Interviewer: The target is a putative gamma-glutamylcyclotransferase from unclassified Pelagibacteraceae: MGNYFFYGTLRSISVLEKVIGKTSNHLNIIPAFAPKSELRLVIDENFPVIIFGDNYTGVDGILVKGLTDDDIARIRFFEDVEFAPKIMSVEAGGKHQKAEYFSQKGVEPSMNPWFYEEWKEQDEALTLVTTELWMQLYGKYTAEEADQYWNDVKKQAYHKYHSQQ

The starting minibinder is: NNLDGLTKEESEIVIAILKEMIAEGKAKVQSLIDQYEKVPKDSPRGKALYAQIIATERYIQNLYRMLVAVRAQ

A model of the two together, with the target as the first chain:
Amino acid sequence: MGNYFFYGTLRSISVLEKVIGKTSNHLNIIPAFAPKSELRLVIDENFPVIIFGDNYTGVDGILVKGLTDDDIARIRFFEDVEFAPKIMSVEAGGKHQKAEYFSQKGVEPSMNPWFYEEWKEQDEALTLVTTELWMQLYGKYTAEEADQYWNDVKKQAYHKYHSQQ
Amino acid sequence: NNLDGLTKEESEIVIAILKEMIAEGKAKVQSLIDQYEKVPKDSPRGKALYAQIIATERYIQNLYRMLVAVRAQ
Repeated sequence: MGNYFFYGTLRSISVLEKVIGKTSNHLNIIPAFAPKSELRLVIDENFPVIIFGDNYTGVDGILVKGLTDDDIARIRFFEDVEFAPKIMSVEAGGKHQKAEYFSQKGVEPSMNPWFYEEWKEQDEALTLVTTELWMQLYGKYTAEEADQYWNDVKKQAYHKYHSQQ
Repeated sequence: NNLDGLTKEESEIVIAILKEMIAEGKAKVQSLIDQYEKVPKDSPRGKALYAQIIATERYIQNLYRMLVAVRAQ
């Protein structure tokens, strides 16, 4: 089982559980820090991408251990074709640990920072609806096949979210 | 920082102050970004503006950490 560093919407336990389709009781989850990194809002989206530079102050996140192969398959589908797994070193539990993270592949960062606490307060509820609808495609399509429906999923999530308000 | 042991009324005041400081910081970072986009990135002014953007983002991140700590009480 690989170790994963989550810095964006999967840093939310609610989003993570929605993606893996079950509670996170089997996981070990601790605070983690990625030095020399920054979060940028992705153009036209409400989620971030991590970028690296010696001048950057670092990014707070979580280190997650104990993900099963099924959990990882669902997470990779959630990250779509827009992100790719890579390995980095993070600070967690008082030591440096290697972890996989989802790096930029097809997304374009804006100049605007993304703040987790702001997203959690303003957008987490919409993200949970979007995630629920997106993950209904898991098992029916590959991520490559499902990607063509992303804009329709966002539109459906927006309508569903606002009908529930 | 010394945020432990606040009353409910004191916590609400601190939260309000932190939210105001966060809003001010966000306005500052957006102004710095607007200026940064108008100058050569490798120029001395471009480098100084980018450093200020990063410093202001760090400041805002620290304010959010404080806000979370106060709300957890």

All structures and outcomes here are computed predictions, untested by experiment.

What does the first round, A23N+S31A in the binder's first helix, do?

Designer: Predicted affinity is about the same. Neither position makes steady contact with the target before or after, which probably explains why exchanging these small side chains matters so little. The starting design remains the incumbent, the best so far, on which the next mutations are made.

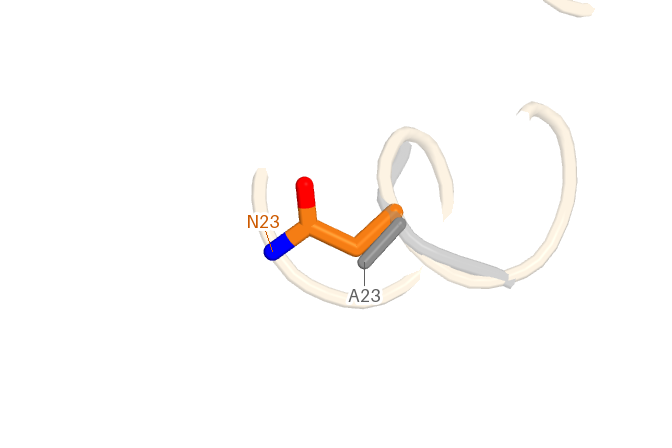
Binder mutation A23N, with the old side chain gray and the new one orange; target residues, blue in close-ups, are too distant to appear here. The close-ups each come from a single predicted structure, whose polar contacts are dashed; the text follows the consensus of the predictions, so the two can differ.

Interviewer: What about Y64R+R65N, in the second helix?

Designer: The modelled interaction gets far weaker, so the incumbent stays. Binder Y64 lies against target F115, E117 and E118, while binder R65 forms a salt bridge with target D60. The pair removes both the aromatic ring and the bridging charge, and the variant cannot be placed reliably on the target. This round alone cannot divide the blame.

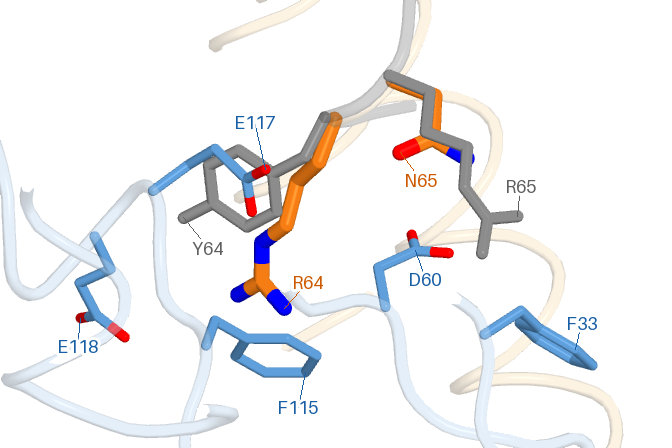
Y64R+R65N overlaid on the incumbent's pose, with target F33, D60, F115, E117 and E118.

Interviewer: And Y64N by itself?

Designer: It is far inferior to the incumbent by the score. Asparagine is polar but much shorter than tyrosine, and probably cannot cover target F115 and the nearby glutamates. That is an inference from the old contacts, since no dependable bound structure emerges.

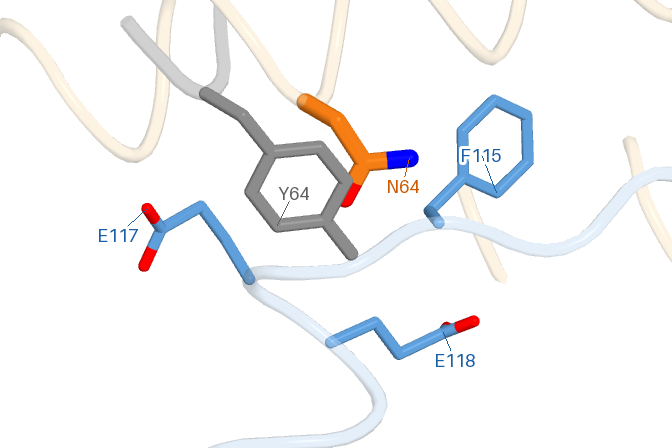
Y64N beside target F115, E117 and E118.

Interviewer: How does I33H+Y64N fare, with a mutation in each helix?

Designer: Predicted affinity is far lower than the incumbent's, and the binding arrangement is uncertain. Binder I33 normally rests against target M111 and N112, and histidine puts a polar ring there. Since Y64N already causes a large loss alone, the histidine's effect is unknown.

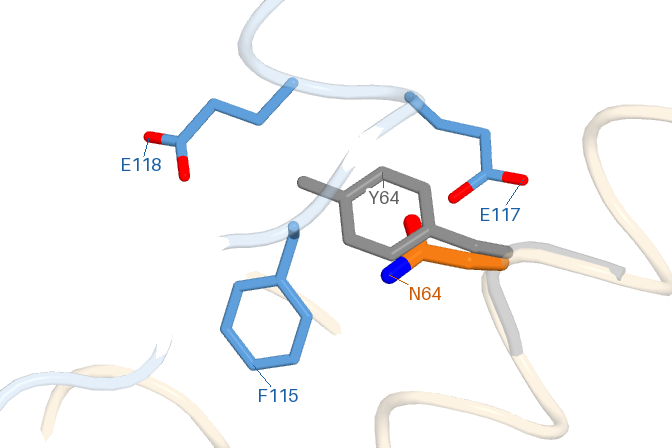
Y64N from I33H+Y64N, overlaid on the incumbent's pose near target F115, E117 and E118.

Interviewer: What happens with just Y64R?

Designer: The modelled interaction again gets much weaker, with no trustworthy placement. Arginine might seem a natural partner for target E117 and E118, but a positive charge apparently cannot replace the tyrosine's packing, even with binder R65 intact.

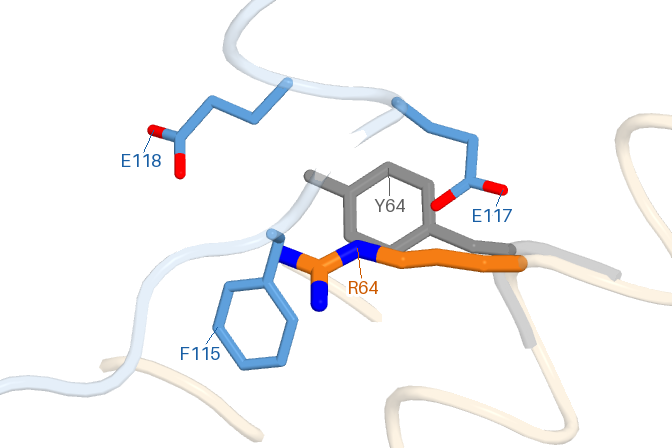
Y64R superimposed on the incumbent's pose, with target F115, E117 and E118.

Interviewer: And R65L, one position along?

Designer: By the score, it is far inferior. Leucine suits a helix but cannot form the salt bridge with target D60. The variant's position on the target is unresolved, though the loss suggests that this charge pair helps anchor the binder.

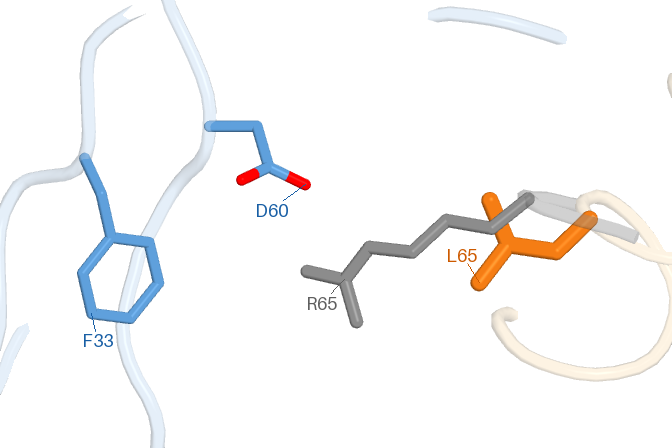
R65L with target F33 and D60.

Interviewer: What does Y64H do?

Designer: Predicted affinity is much lower, and the starting design is still the incumbent. Histidine keeps an aromatic ring, but a smaller, more polar one, and no reliable complex results. Together with asparagine and arginine, it suggests that the patch around target F115 favors tyrosine's particular size and shape.

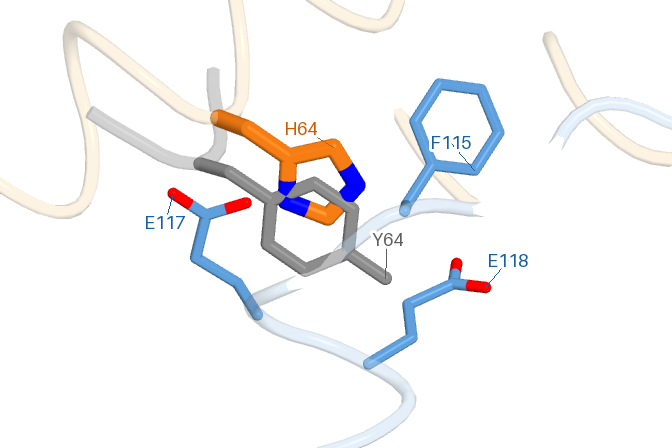
Y64H near target F115, E117 and E118.

Interviewer: How about Q61R, also in the second helix?

Designer: The modelled interaction gets far stronger, and this variant becomes the incumbent. The glutamine only grazes target F115. Arginine lies against that ring, forms a salt bridge with target E38 and hydrogen-bonds to the backbone of target W114. Binder K26 also gains contact with target F115. Arginine seems to fit because its long stem supplies packing while its charged tip reaches polar partners.

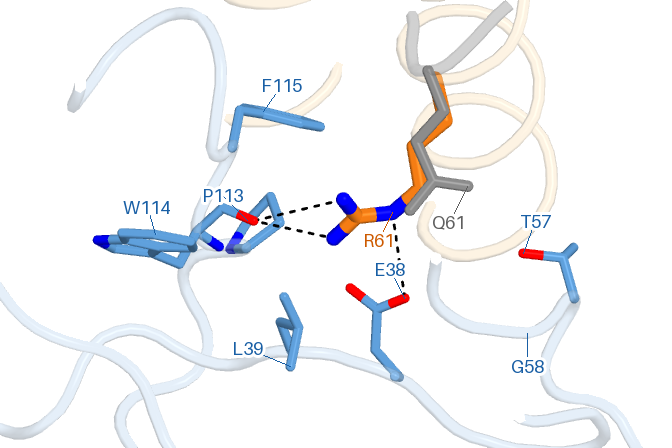
Q61R among target residues including E38, W114 and F115.

Interviewer: With Q61R carried forward, what comes of I33Y in the first helix?

Designer: It is far inferior by the score. The isoleucine sits against the target loop at M111 and N112, where a bulky tyrosine may not fit. With no credible bound arrangement for the variant, crowding remains only a possible explanation.

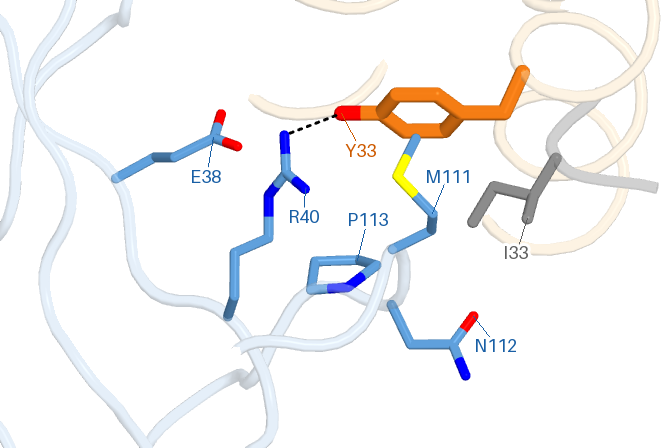
I33Y with target residues including M111, N112 and P113.

Interviewer: And I54M in the second helix?

Designer: Predicted affinity is lower, so it is dropped. Methionine touches target Y56 as isoleucine does, but neighboring binder Y50 loses its packing against that ring. The branched, less flexible isoleucine may hold this cluster together better.

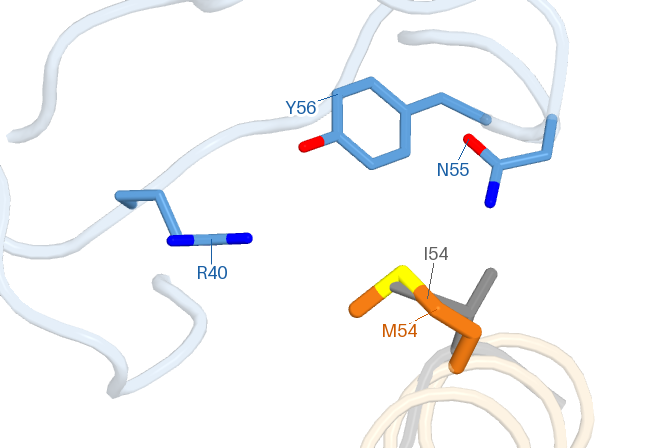
I54M beside target R40, N55 and Y56.

Interviewer: What is the effect of E57Y, a turn further along?

Designer: The modelled interaction gets weaker, and the incumbent stands. Binder E57 contacts target P113 but sits near the like charge of target E38. Tyrosine removes that repulsion, touches both residues and hydrogen-bonds to the backbone of target M111, which binder I53 now also meets. However, binder K26 loses contact with target F115. The contacts don't clearly explain the decline, although the large ring may shift the fit.

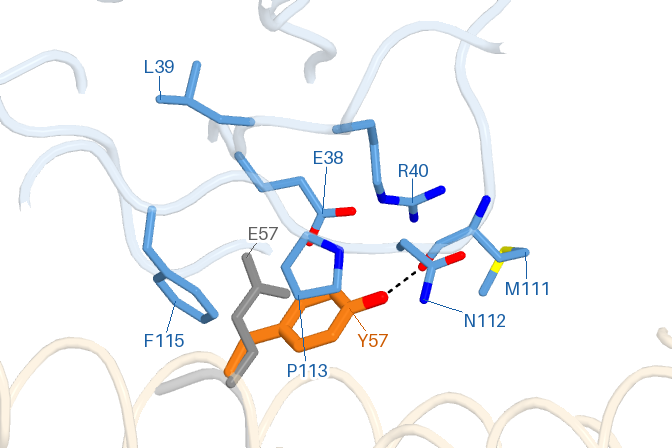
E57Y amid target residues including E38, M111, P113 and F115.

Interviewer: How does N2P+R58A compare?

Designer: It is superior by the score, and both mutations join the incumbent. Binder position 2, in the opening loop, has no steady target contact either way. At position 58 in the second helix, alanine touches target T57 as arginine does, so a long charged side chain appears unnecessary. The contacts don't account for the gain, and neither mutation can be credited alone.

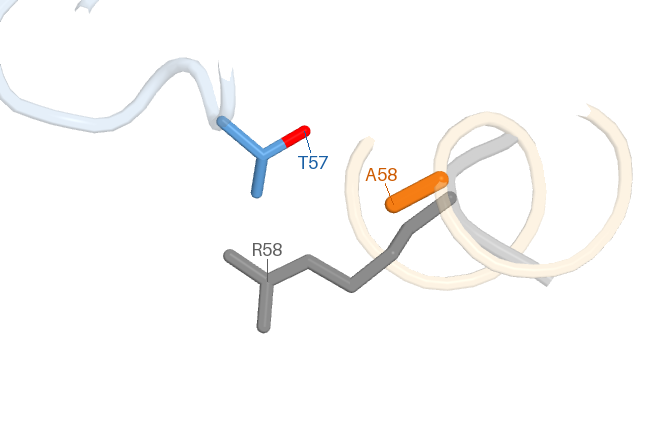
R58A next to target T57.

Interviewer: What does Q30L do in the first helix of that incumbent?

Designer: Predicted affinity is essentially unchanged, and the glutamine stays. Its hydrogen bond to target N112 gives way to a glancing contact from leucine. That bond seems to add little, perhaps because water can satisfy the same polar groups.

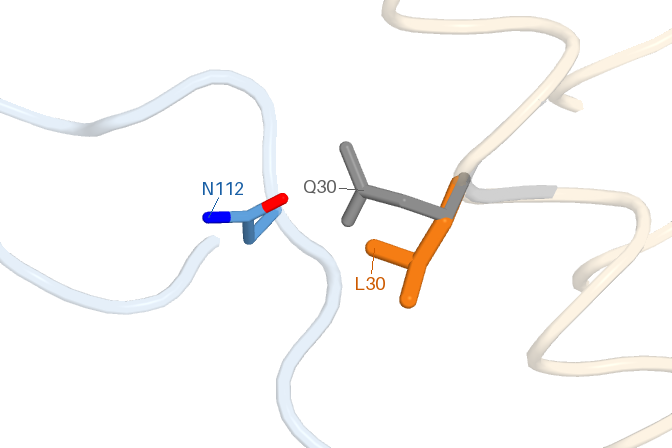
Q30L beside target N112.

Interviewer: And I33W+I54M, across both helices?

Designer: The modelled interaction gets far weaker, leaving no convincing placement. In the incumbent, binder I33 meets target M111 and binder I54 meets target Y56. I54M alone is unfavorable in an earlier background, and tryptophan may add the crowding suspected for tyrosine at binder position 33, but its share isn't isolated.

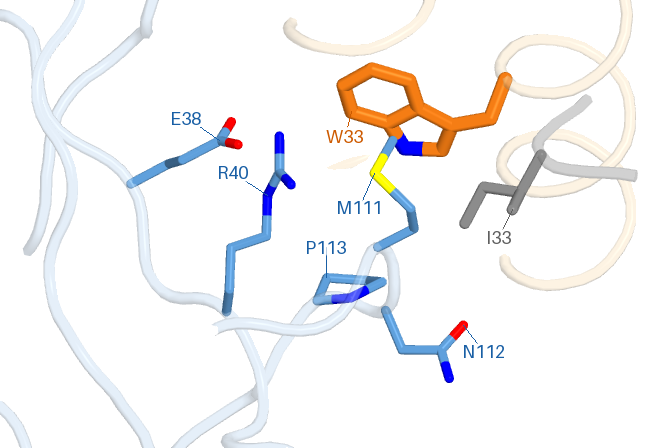
I33W with target residues including M111, N112 and P113.

Interviewer: What about A58H in the second helix?

Designer: The score puts it about level with the incumbent, so alanine remains. Histidine keeps the contact with target T57, and binder I33 picks up one with target N112. The site appears to tolerate a larger side chain without rewarding it.

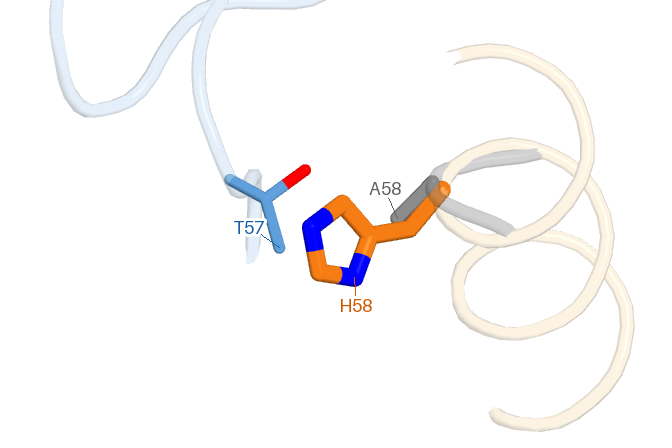
A58H next to target T57.

Interviewer: How does I54R+I60L fare in the same helix?

Designer: Predicted affinity is far lower. Binder position 54 still touches target Y56, and binder position 60 still touches target F115. Packing disappears elsewhere, though: binder K26, Y50 and A58 lose it with target F115, Y56 and T57, respectively, while binder I33 gains it with target N112. The new shapes may disturb how the helices sit, and either mutation could be responsible.

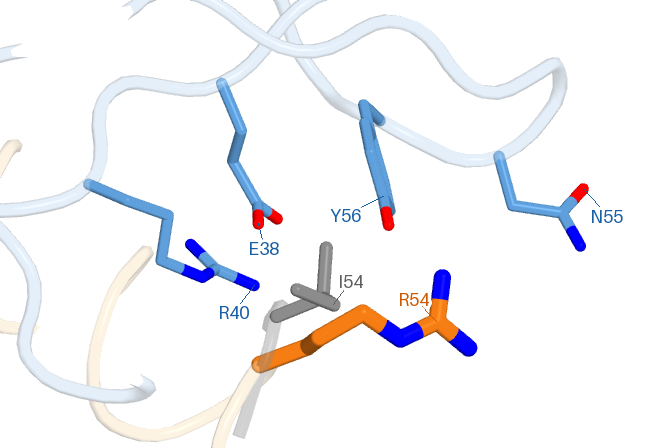
I54R with target E38, R40, N55 and Y56.

Interviewer: What happens with I33E+Y64K?

Designer: That variant is far inferior by the score, and its bound geometry is uncertain. Charged side chains replace the binder's isoleucine against target M111 and its tyrosine against target F115 and E117. Lost nonpolar packing is a plausible cause, though the effects cannot be separated.

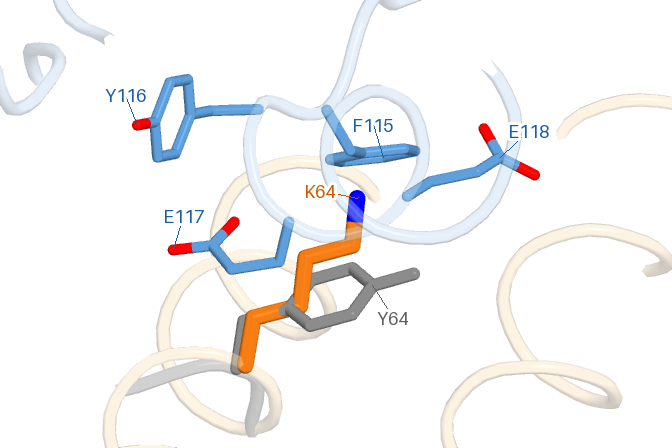
Y64K overlaid on the incumbent's pose, with target F115, Y116, E117 and E118.

Interviewer: And V29L+Y50F, in the first and second helices?

Designer: The modelled interaction holds roughly steady, so neither is kept. Binder V29 only brushes target P113, whereas leucine rests against both P113 and F115. Phenylalanine at binder position 50 still meets target Y56, but loses tyrosine's hydrogen bonds to target R40 and Y56 and its contact with target M111. Elsewhere, binder I33 gains contact with target N112, and binder E57 with target E38. Gains and losses may cancel, or both mutations may matter little.

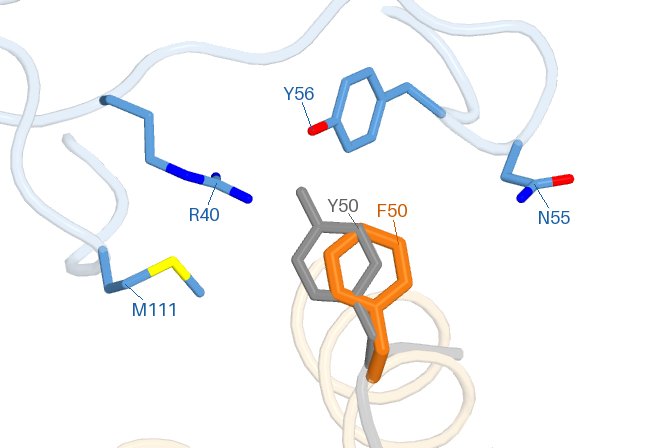
Y50F with target R40, N55, Y56 and M111.

Interviewer: What does L3F+E57V do?

Designer: Predicted affinity is higher, making this the incumbent. Binder position 3, in the opening loop, has no lasting target contact before or after. Valine at binder position 57 removes the negative charge near target E38, keeps contact with target P113 and adds target F115. Binder I33 also gains contact with target N112. Given the tyrosine result, removing the charge seems insufficient by itself, and compactness may matter too. The valine is a plausible source of the gain, but it is not isolated from L3F.

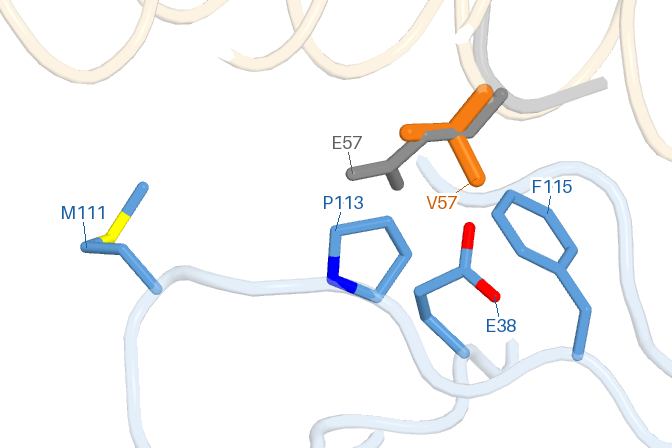
E57V with target E38, M111, P113 and F115.

Interviewer: Which design ranks highest overall?

Designer: The one carrying N2P+L3F+E57V+R58A+Q61R. Its predicted affinity is far higher than the starting design's, and its interface is modelled with confidence. Its sequence is: NPFDGLTKEESEIVIAILKEMIAEGKAKVQSLIDQYEKVPKDSPRGKALYAQIIATVAYIRNLYRMLVAVRAQ

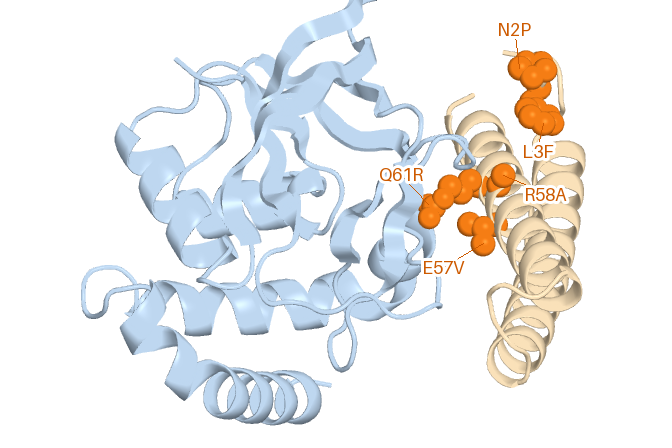
The whole final complex, with the target pale blue, the binder pale orange and side chains that differ from the start as orange spheres.

Interviewer: So what does this target want from a binder?

Designer: The predictions favor close packing along the target loop from M111 to F115, flanked by positive charges that meet acidic residues. The clearest support is for arginine at binder position 61, reaching target E38, W114 and F115; tyrosine at binder position 64, against target F115 and E117; and arginine at binder position 65, paired with target D60.

They also favor branched nonpolar side chains: binder I33 against target M111 and N112, binder I54 against target Y56 and, less certainly, binder V57 against target P113 and F115. In the best model, binder K26 and R71 form salt bridges with target E118 and E121, respectively, and binder V29, Y36, Y50 and I60 add packing, though none of these is varied alone. Binder positions 23, 30, 31 and 58 look more permissive.

The predictions argue against replacing binder Y64 or R65, placing large rings at binder positions 33 or 57, or trading binder I54 for a longer, flexible side chain. A negative charge beside target E38 is probably also best avoided.